Q: The target is a bacterial DUF1931 family protein: MSAVIGAKRLEELLRRVAGLNVDKNDIKRLTDLVGRKLNDLLVVGVRNASYNGRDIVMEPDLPITKGLQESLRQFRELEEEIELQPILDHLATYPPLERELSEDVVNMLPDLVGTLILVAARLMKTIDPDIVNPDTEMWERVEQAMDLTL

The starting minibinder is: NRRHDRRVYRRARLVARIYLAAARRKGRRLSDADARAYIERQLARLAAKGASPEVREKLRRWLTRKFDRFIREQQ

Backbone model:
């Protein structure tokens, strides 16, 4: 299996769910954004676990908004397999978490990756319903929106 | 240094856990060859990040146990 299979699947996914035509630079930007936002959720999860006196991050500790929960449900209905390696490569660059993750949390993370991809794509279409080829300005707007809300 | 070794080690373990969780959730079967390829790739990444031989060998042992268990459980 080729190391580039994941990039083609992400390009196809984005075309199918949002009508976007993305290139390799867009995929890199997307995977970096998703890895960063996933790490952000985990960092907050660690803080919440600490607040509740737990040494292990449990699913309720993750700051999953109602909107993110709905997007997660929708992603699961797609039954898509996301090639995770580029996102995991980015995730590996962050400092270690101060708490371990429960198996239940670890098990949901692949779906959360796909969910964050879906959210990013839908934010683009919300900002510009006719977008097909995201440019640098669109990526900056999506990144800022996700940093503001997630 | 020791702090750097710990940092890259703990993150490598986390990403492997996520990788295996994804494989299990999708019913993907992994061969022994798949496991060896993954492990060597991760060890090469740690080496490129300057991780010591000691922590690289520690990760190899941990990943080997994790993947062996996964493969055993998929049968």
């Amino acid at each position: 299996m080729s190391a580039v299979i994941g990039a083609k699947r992400l390009e196809e996914l984005l075309r199918r769910v949002a009508g976007l035509n993305v290139d390799k630079n867009d995929i890199k930007r997307l995977t970096d954004l998703v890895g960063r936002k996933l790490n952000d959720l985990l960092v907050v999860g660690v803080r919440n676990a600490s607040y509740n006196g737990r040494d292990i991050v449990m699913e309720p500790d993750l700051p999953i908004t109602k909107g993110l929960q709905e997007s997660l449900r929708q992603f699961r209905e797609l039954e898509e397999e996301i090639e995770l390696q580029p996102i995991l490569d980015h995730l590996a660059t962050y400092p270690p978490l101060e708490r371990e993750l429960s198996e239940d949390v670890v098990n949901m993370l692949p779906d959360l990756v796909g969910t964050l991809i879906l959210v990013a794509a839908r934010l683009m279409k919300t900002i510009d319903p006719d977008i097909v080829n995201p440019d640098t300005e669109m990526w900056e707007r999506v990144e800022q929106a996700m940093d503001l809300t997630l | 240094n020791r702090r750097h070794d710990r940092r890259v080690y703990r993150r490598a373990r986390l990403v492997a856990r996520i990788y295996l969780a994804a494989a299990r959730r999708k019913g993907r079967r992994l061969s022994d060859a798949d496991a060896r390829a993954y492990i060597e790739r991760q060890l090469a990444r740690l080496a490129a990040k300057g991780a010591s031989p000691e922590v690289r060998e520690k990760l190899r042992r941990w990943l080997t146990r994790k993947f062996d268990r996964f493969i055993r459980e998929q049968q």

A: All structures and binding effects here are computed, judged from how a predicted interface looks rather than measured.

Q: The binder's Lys49, in helix 2, grazes target Ala92. Is p.Lys49Arg likely to harm binding?

A: No, it is predicted to help, and this design becomes the current lead. Arginine brushes target Asp89, Ala92 and Thr93. Its broader charged tip may suit this patch, though such light contacts explain little.

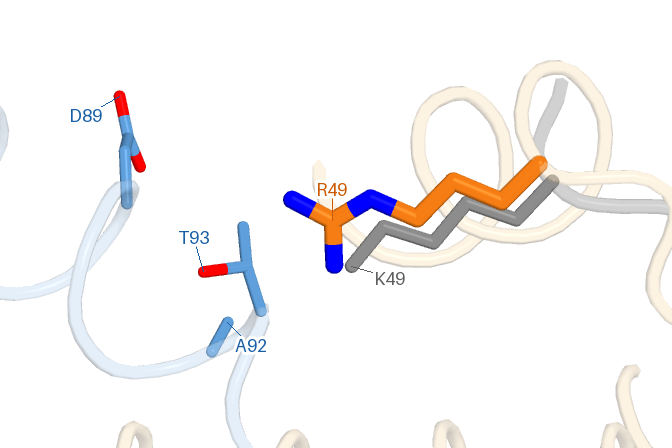
p.Lys49Arg near target Asp89, Ala92 and Thr93, with the old side chain gray, the new orange and the target blue. Dashes in these pictures mark polar contacts in a single prediction; only those that persist from model to model count as bonds in the text.

Q: In binder helix 1, Arg11 hydrogen-bonds to target Asn39 and the backbone of Leu91, Tyr94 and Pro95. Can I order p.Arg11Met without losing binding?

A: Yes, predicted binding holds steady, so the lead stands. Methionine rests against target Leu91, Ala92 and Pro96, and that nonpolar contact may offset the lost hydrogen bonds.

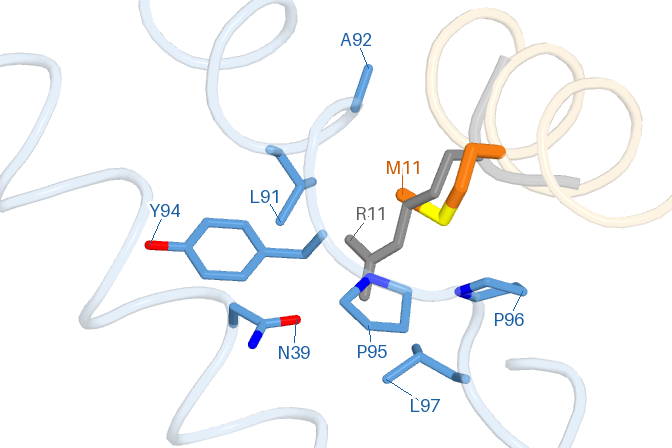
p.Arg11Met with target Asn39, Leu91, Ala92 and Tyr94 to Leu97.

Q: Binder Ile18, in helix 1, nestles against target Leu88, Leu109 and Pro110. Does p.Ile18Val push affinity up or down?

A: Sharply down, by prediction. Valine reaches the same three residues, but with one carbon fewer it probably fills this hydrophobic hollow less snugly.

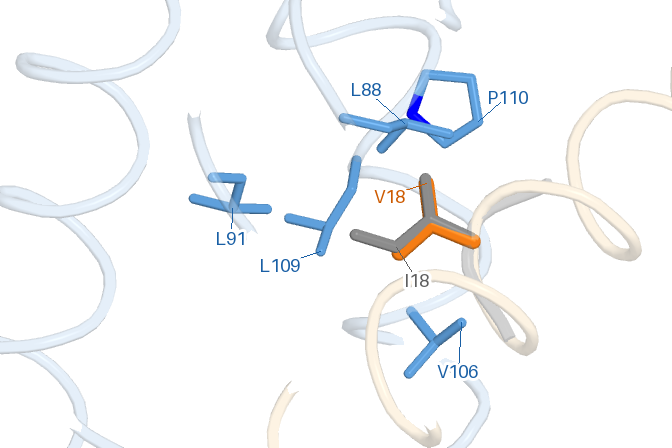
p.Ile18Val among target Leu88, Leu109 and Pro110.

Q: Binder Arg17, in helix 1, forms salt bridges with target Glu100 and Glu103, hydrogen-bonds to Leu101's backbone and leans on Val106. Does p.Arg17Lys improve or worsen binding?

A: It worsens modelled binding. Lysine keeps only the Glu100 bridge. Charge alone seems insufficient, since arginine's forked tip can engage several partners at once.

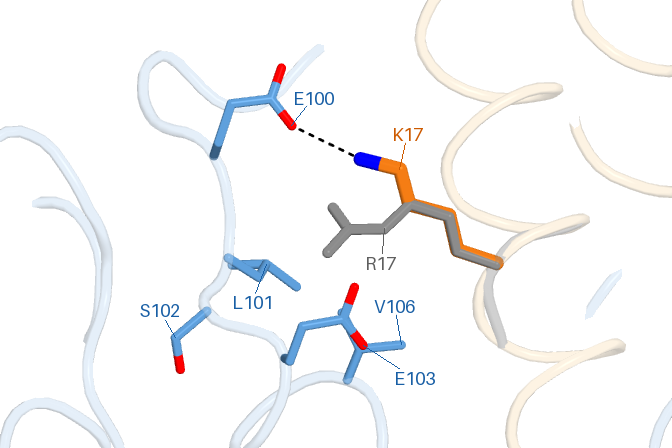
p.Arg17Lys beside target Glu100, Leu101, Glu103 and Val106.

Q: Binder Ala22, in helix 1, sits against target Pro110. What happens with p.Ala22Val?

A: Predicted binding gets much weaker. Valine adds contact with target Leu84, but binder Ile18 loses target Pro110 and binder Ala21 loses target Val106. Branching so near the backbone may unseat the helix.

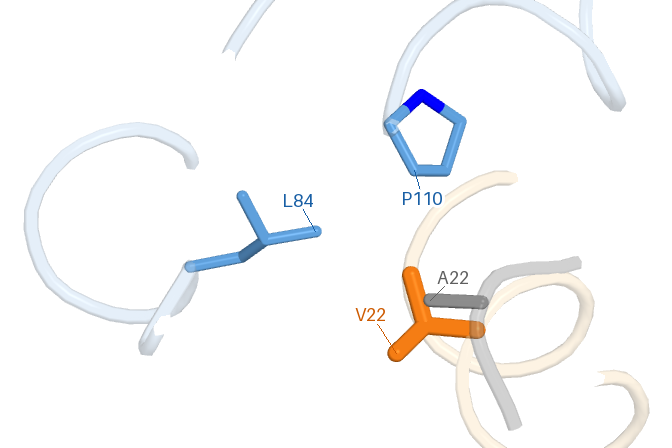
p.Ala22Val beside target Leu84 and Pro110.

Q: Binder Arg7, early in helix 1, lies against target Pro95 and Pro96. Is p.Arg7Ala likely to be harmful?

A: No, likely beneficial, and it joins Arg49 in the current lead. Alanine touches only Pro96. The contacts don't explain the gain, though a small, helix-favoring residue may sit more easily beside these prolines.

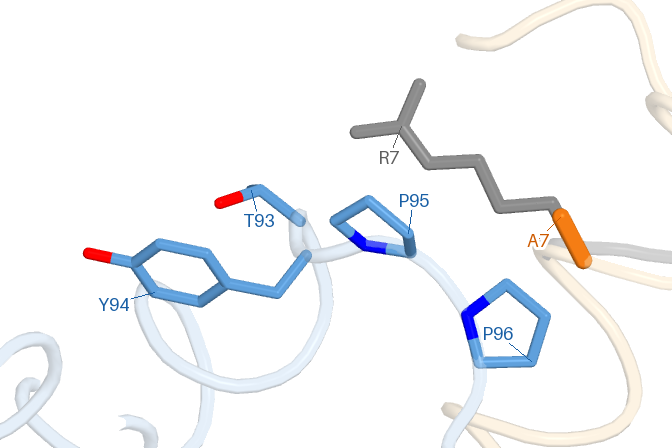
p.Arg7Ala near target Pro95 and Pro96.

Q: Back at binder Ala22, against target Pro110, can I order p.Ala22Tyr without losing binding?

A: Yes, binding should hold steady, though the lead keeps alanine. Tyrosine meets target Leu84 and Pro110 and hydrogen-bonds to Ile82's backbone, perhaps offsetting contacts lost by binder Ala21, Arg25 and Lys26. Bulk alone therefore cannot explain valine's result.

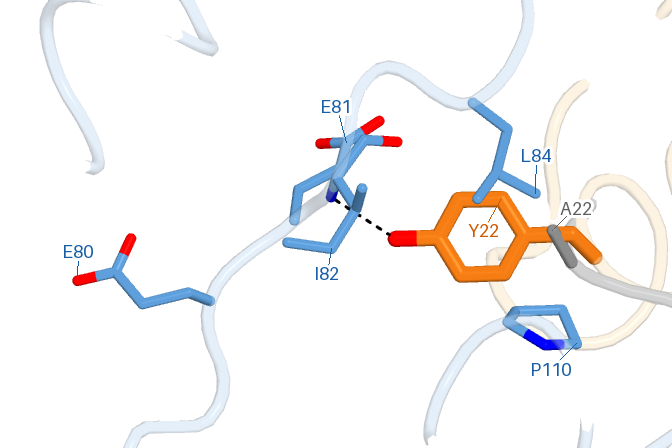
p.Ala22Tyr with target Ile82, Leu84 and Pro110.

Q: Binder Leu14, in helix 1, presses on target Leu101. What's your view of p.Leu14Ser: affinity up or down?

A: Far down, the prediction says. Serine makes no lasting target contact, and binder Arg10 and Lys26 each lose one. A small polar group probably leaves this greasy spot uncovered.

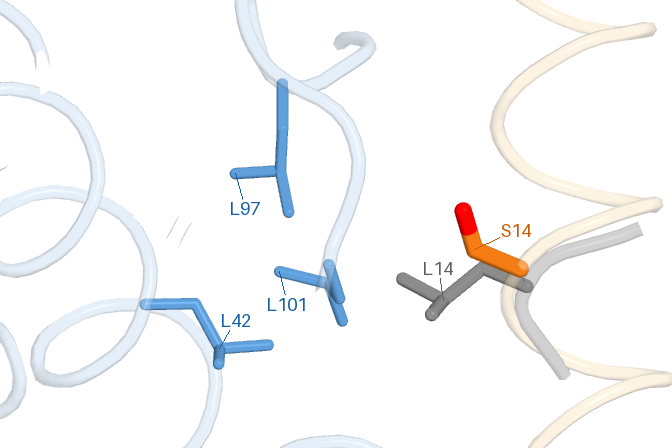
p.Leu14Ser near target Leu42, Leu97 and Leu101.

Q: Binder Arg25, late in helix 1, lies against target Asp111 and forms a salt bridge with it. Can you tell me whether p.Arg25Phe improves or worsens binding?

A: It is expected to worsen it. Phenylalanine still touches Asp111 but cannot pair with its charge, and a wholly nonpolar ring probably makes a poor neighbor for that acid.

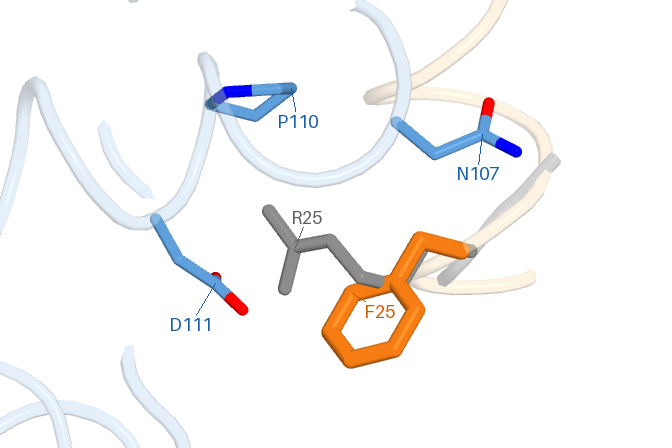
p.Arg25Phe beside target Asn107, Pro110 and Asp111.

Q: Binder Arg17 still engages target Glu100, Leu101, Glu103 and Val106. What happens if we go with p.Arg17Pro?

A: Computed binding falls steeply. Proline merely skims Val106, giving up both salt bridges and the hydrogen bond. Lacking a backbone NH, it may also distort the helix.

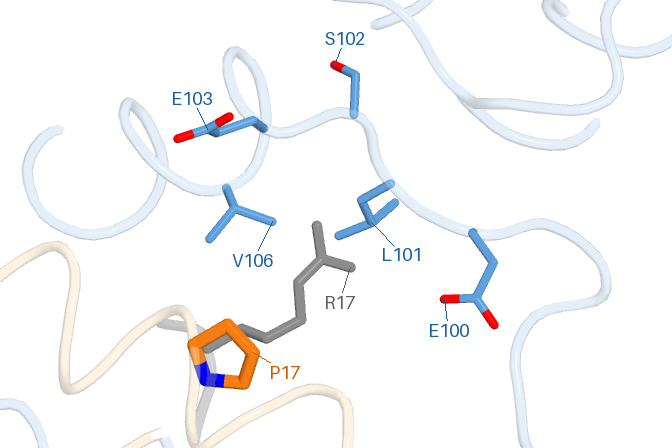
p.Arg17Pro beside target Glu100, Leu101, Glu103 and Val106.

Q: Binder Val15, in helix 1, fits against target Leu88 and Ala92. Is p.Val15Ala likely to hurt?

A: Yes, likely very harmful. Alanine hardly reaches Leu88 and loses Ala92, probably opening a gap in the hydrophobic center of the interface.

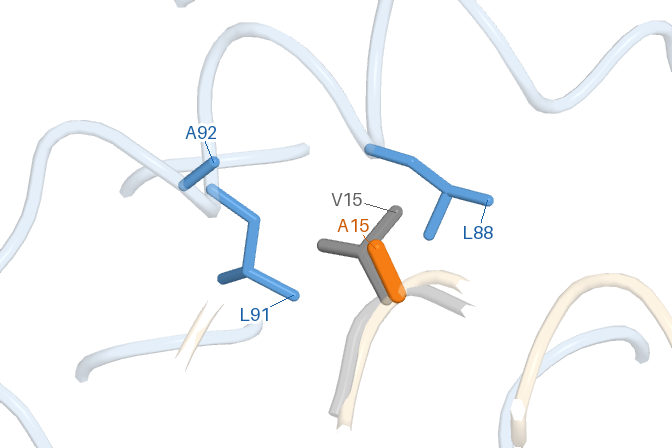
p.Val15Ala facing target Leu88, Leu91 and Ala92.

Q: Binder Tyr19, in helix 1, only brushes target Gln85 and Leu88. Can I safely order p.Tyr19His?

A: Yes, modelled binding stays level, and the lead is unchanged. Histidine makes the same faint contacts, suggesting neither ring contributes much.

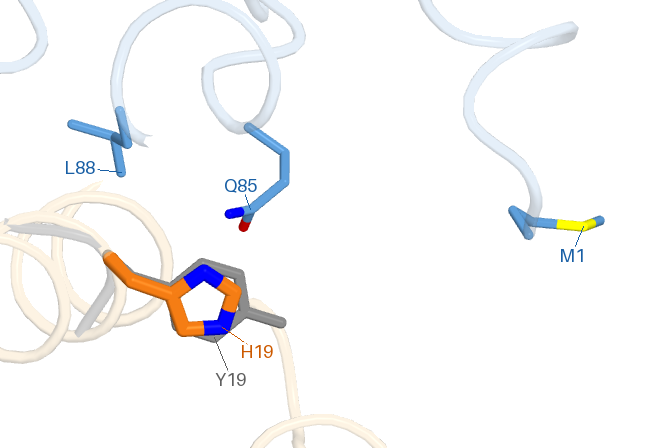
p.Tyr19His near target Met1, Gln85 and Leu88.

Q: Binder Gln42, in helix 2, grazes target Gln85. Would p.Gln42Glu move affinity up or down?

A: Neither, the prediction suggests, so glutamine stays. Glutamate sits near the like-charged target Asp89, against which binder Arg45 stops packing. This edge position may be exposed enough for water to soften the repulsion.

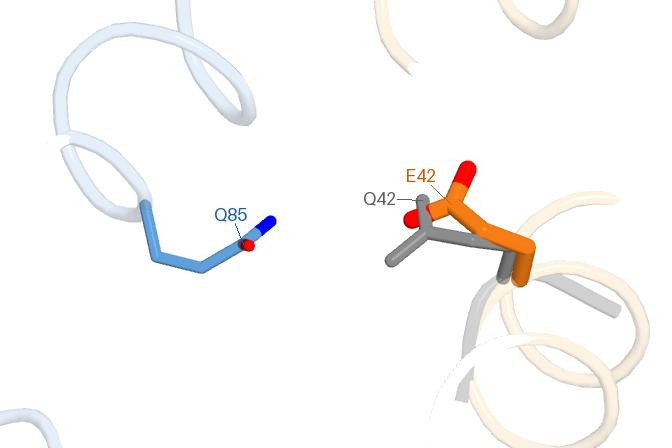
p.Gln42Glu near target Gln85.

Q: Binder Arg41, in helix 2, rests on target Gln85 and forms a salt bridge with Asp89. Does p.Arg41Tyr improve or worsen binding?

A: It improves predicted binding, and joins Ala7 and Arg49 in the current lead. Tyrosine lies across both residues and hydrogen-bonds to Asp89. Its ring probably covers more surface while its hydroxyl still gives the acid a partner.

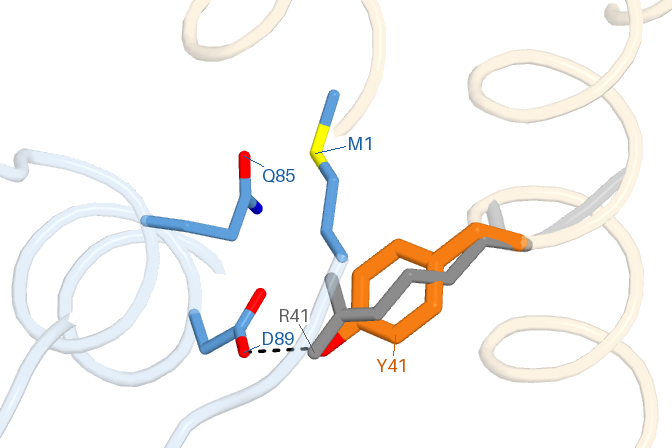
p.Arg41Tyr with target Met1, Gln85 and Asp89.

Q: Binder Arg28, in the loop after helix 1, pairs with the charge of target Glu81. What happens with p.Arg28Leu?

A: Predicted binding is roughly unchanged, so the lead stands. Leucine drops the salt bridge and skims target Val4 and Ile5. Binder Tyr19 and Ala22 gain contact with target Ile5 while binder Arg25 and Lys26 lose contacts, so the changes may cancel.

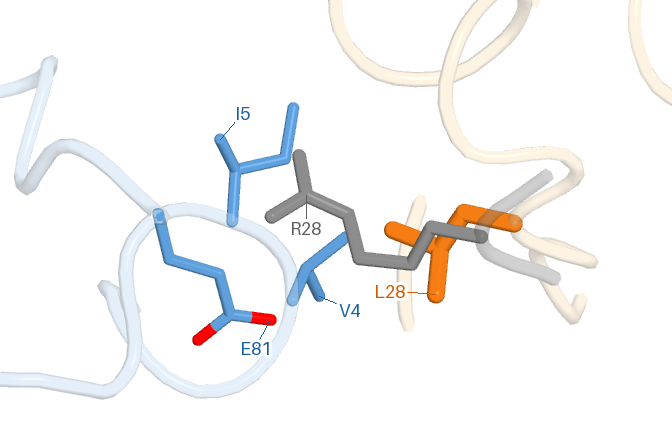
p.Arg28Leu near target Val4, Ile5 and Glu81.

Q: Binder Arg10, in helix 1, touches target Pro96 and hydrogen-bonds to Leu97's backbone. Is p.Arg10Ser likely to be harmful?

A: No, likely neutral, and it isn't carried forward. Serine loses the hydrogen bond and scarcely meets Pro96, suggesting this grip on the target's loop is dispensable.

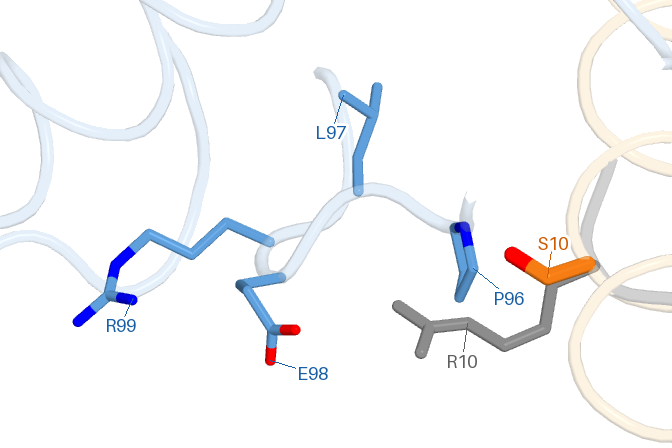
p.Arg10Ser beside target Pro96 to Arg99.

Q: Binder Arg25 pairs with target Asp111 but also sits near the like-charged target Arg76. Can I order p.Arg25His without losing binding?

A: Yes, binding should hold, though the lead keeps arginine. Histidine only grazes Asp111, so the salt bridge appears optional. Its smaller, polar ring may suit these charged surroundings better than phenylalanine does.

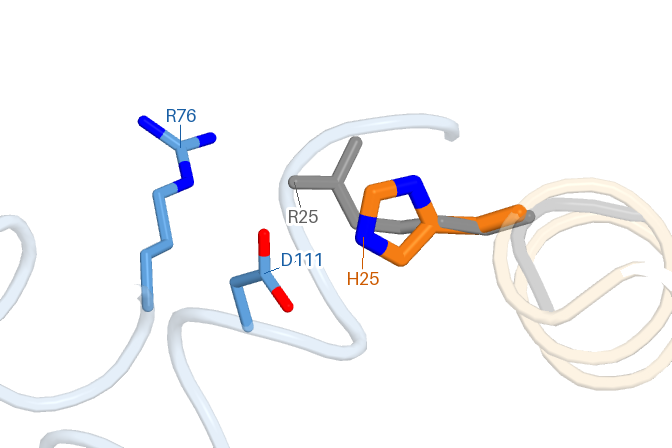
p.Arg25His near target Arg76 and Asp111.

Q: Which design comes out best overall?

A: The one carrying p.Arg7Ala/p.Arg41Tyr/p.Lys49Arg, predicted to bind far better than the start, with a confidently modelled interface. Its sequence is: NRRHDRAVYRRARLVARIYLAAARRKGRRLSDADARAYIEYQLARLAARGASPEVREKLRRWLTRKFDRFIREQQ

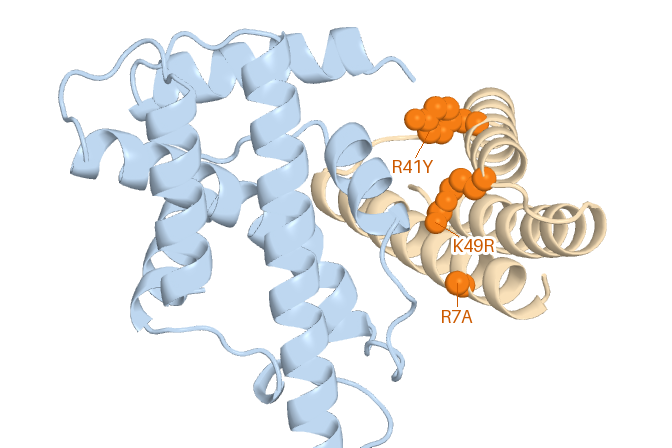
The final complex, target pale blue and binder pale orange, with the changed side chains as orange spheres.

Q: What does this target want from a binder?

A: The predictions favor full-sized hydrophobic side chains along binder helix 1: Leu14 against target Leu101, Val15 against target Leu88 and Ala92, and Ile18 against target Leu88, Leu109 and Pro110. Beside them, they favor arginine at binder position 17, bridging target Glu100 and Glu103.

Around that center, they prefer binder Ala7 by target Pro96, binder Tyr41 over target Gln85 and Asp89, and binder Arg49, which in the final model hydrogen-bonds to the backbone of target Ala92. Binder positions 10, 11, 19, 28 and 42 each tolerate the one swap tried, position 22 accepts alanine or tyrosine, and position 25 accepts arginine or histidine.

On these predictions, avoid shrinking binder residues 14, 15 or 18, and avoid lysine or proline at 17, valine at 22 and phenylalanine at 25.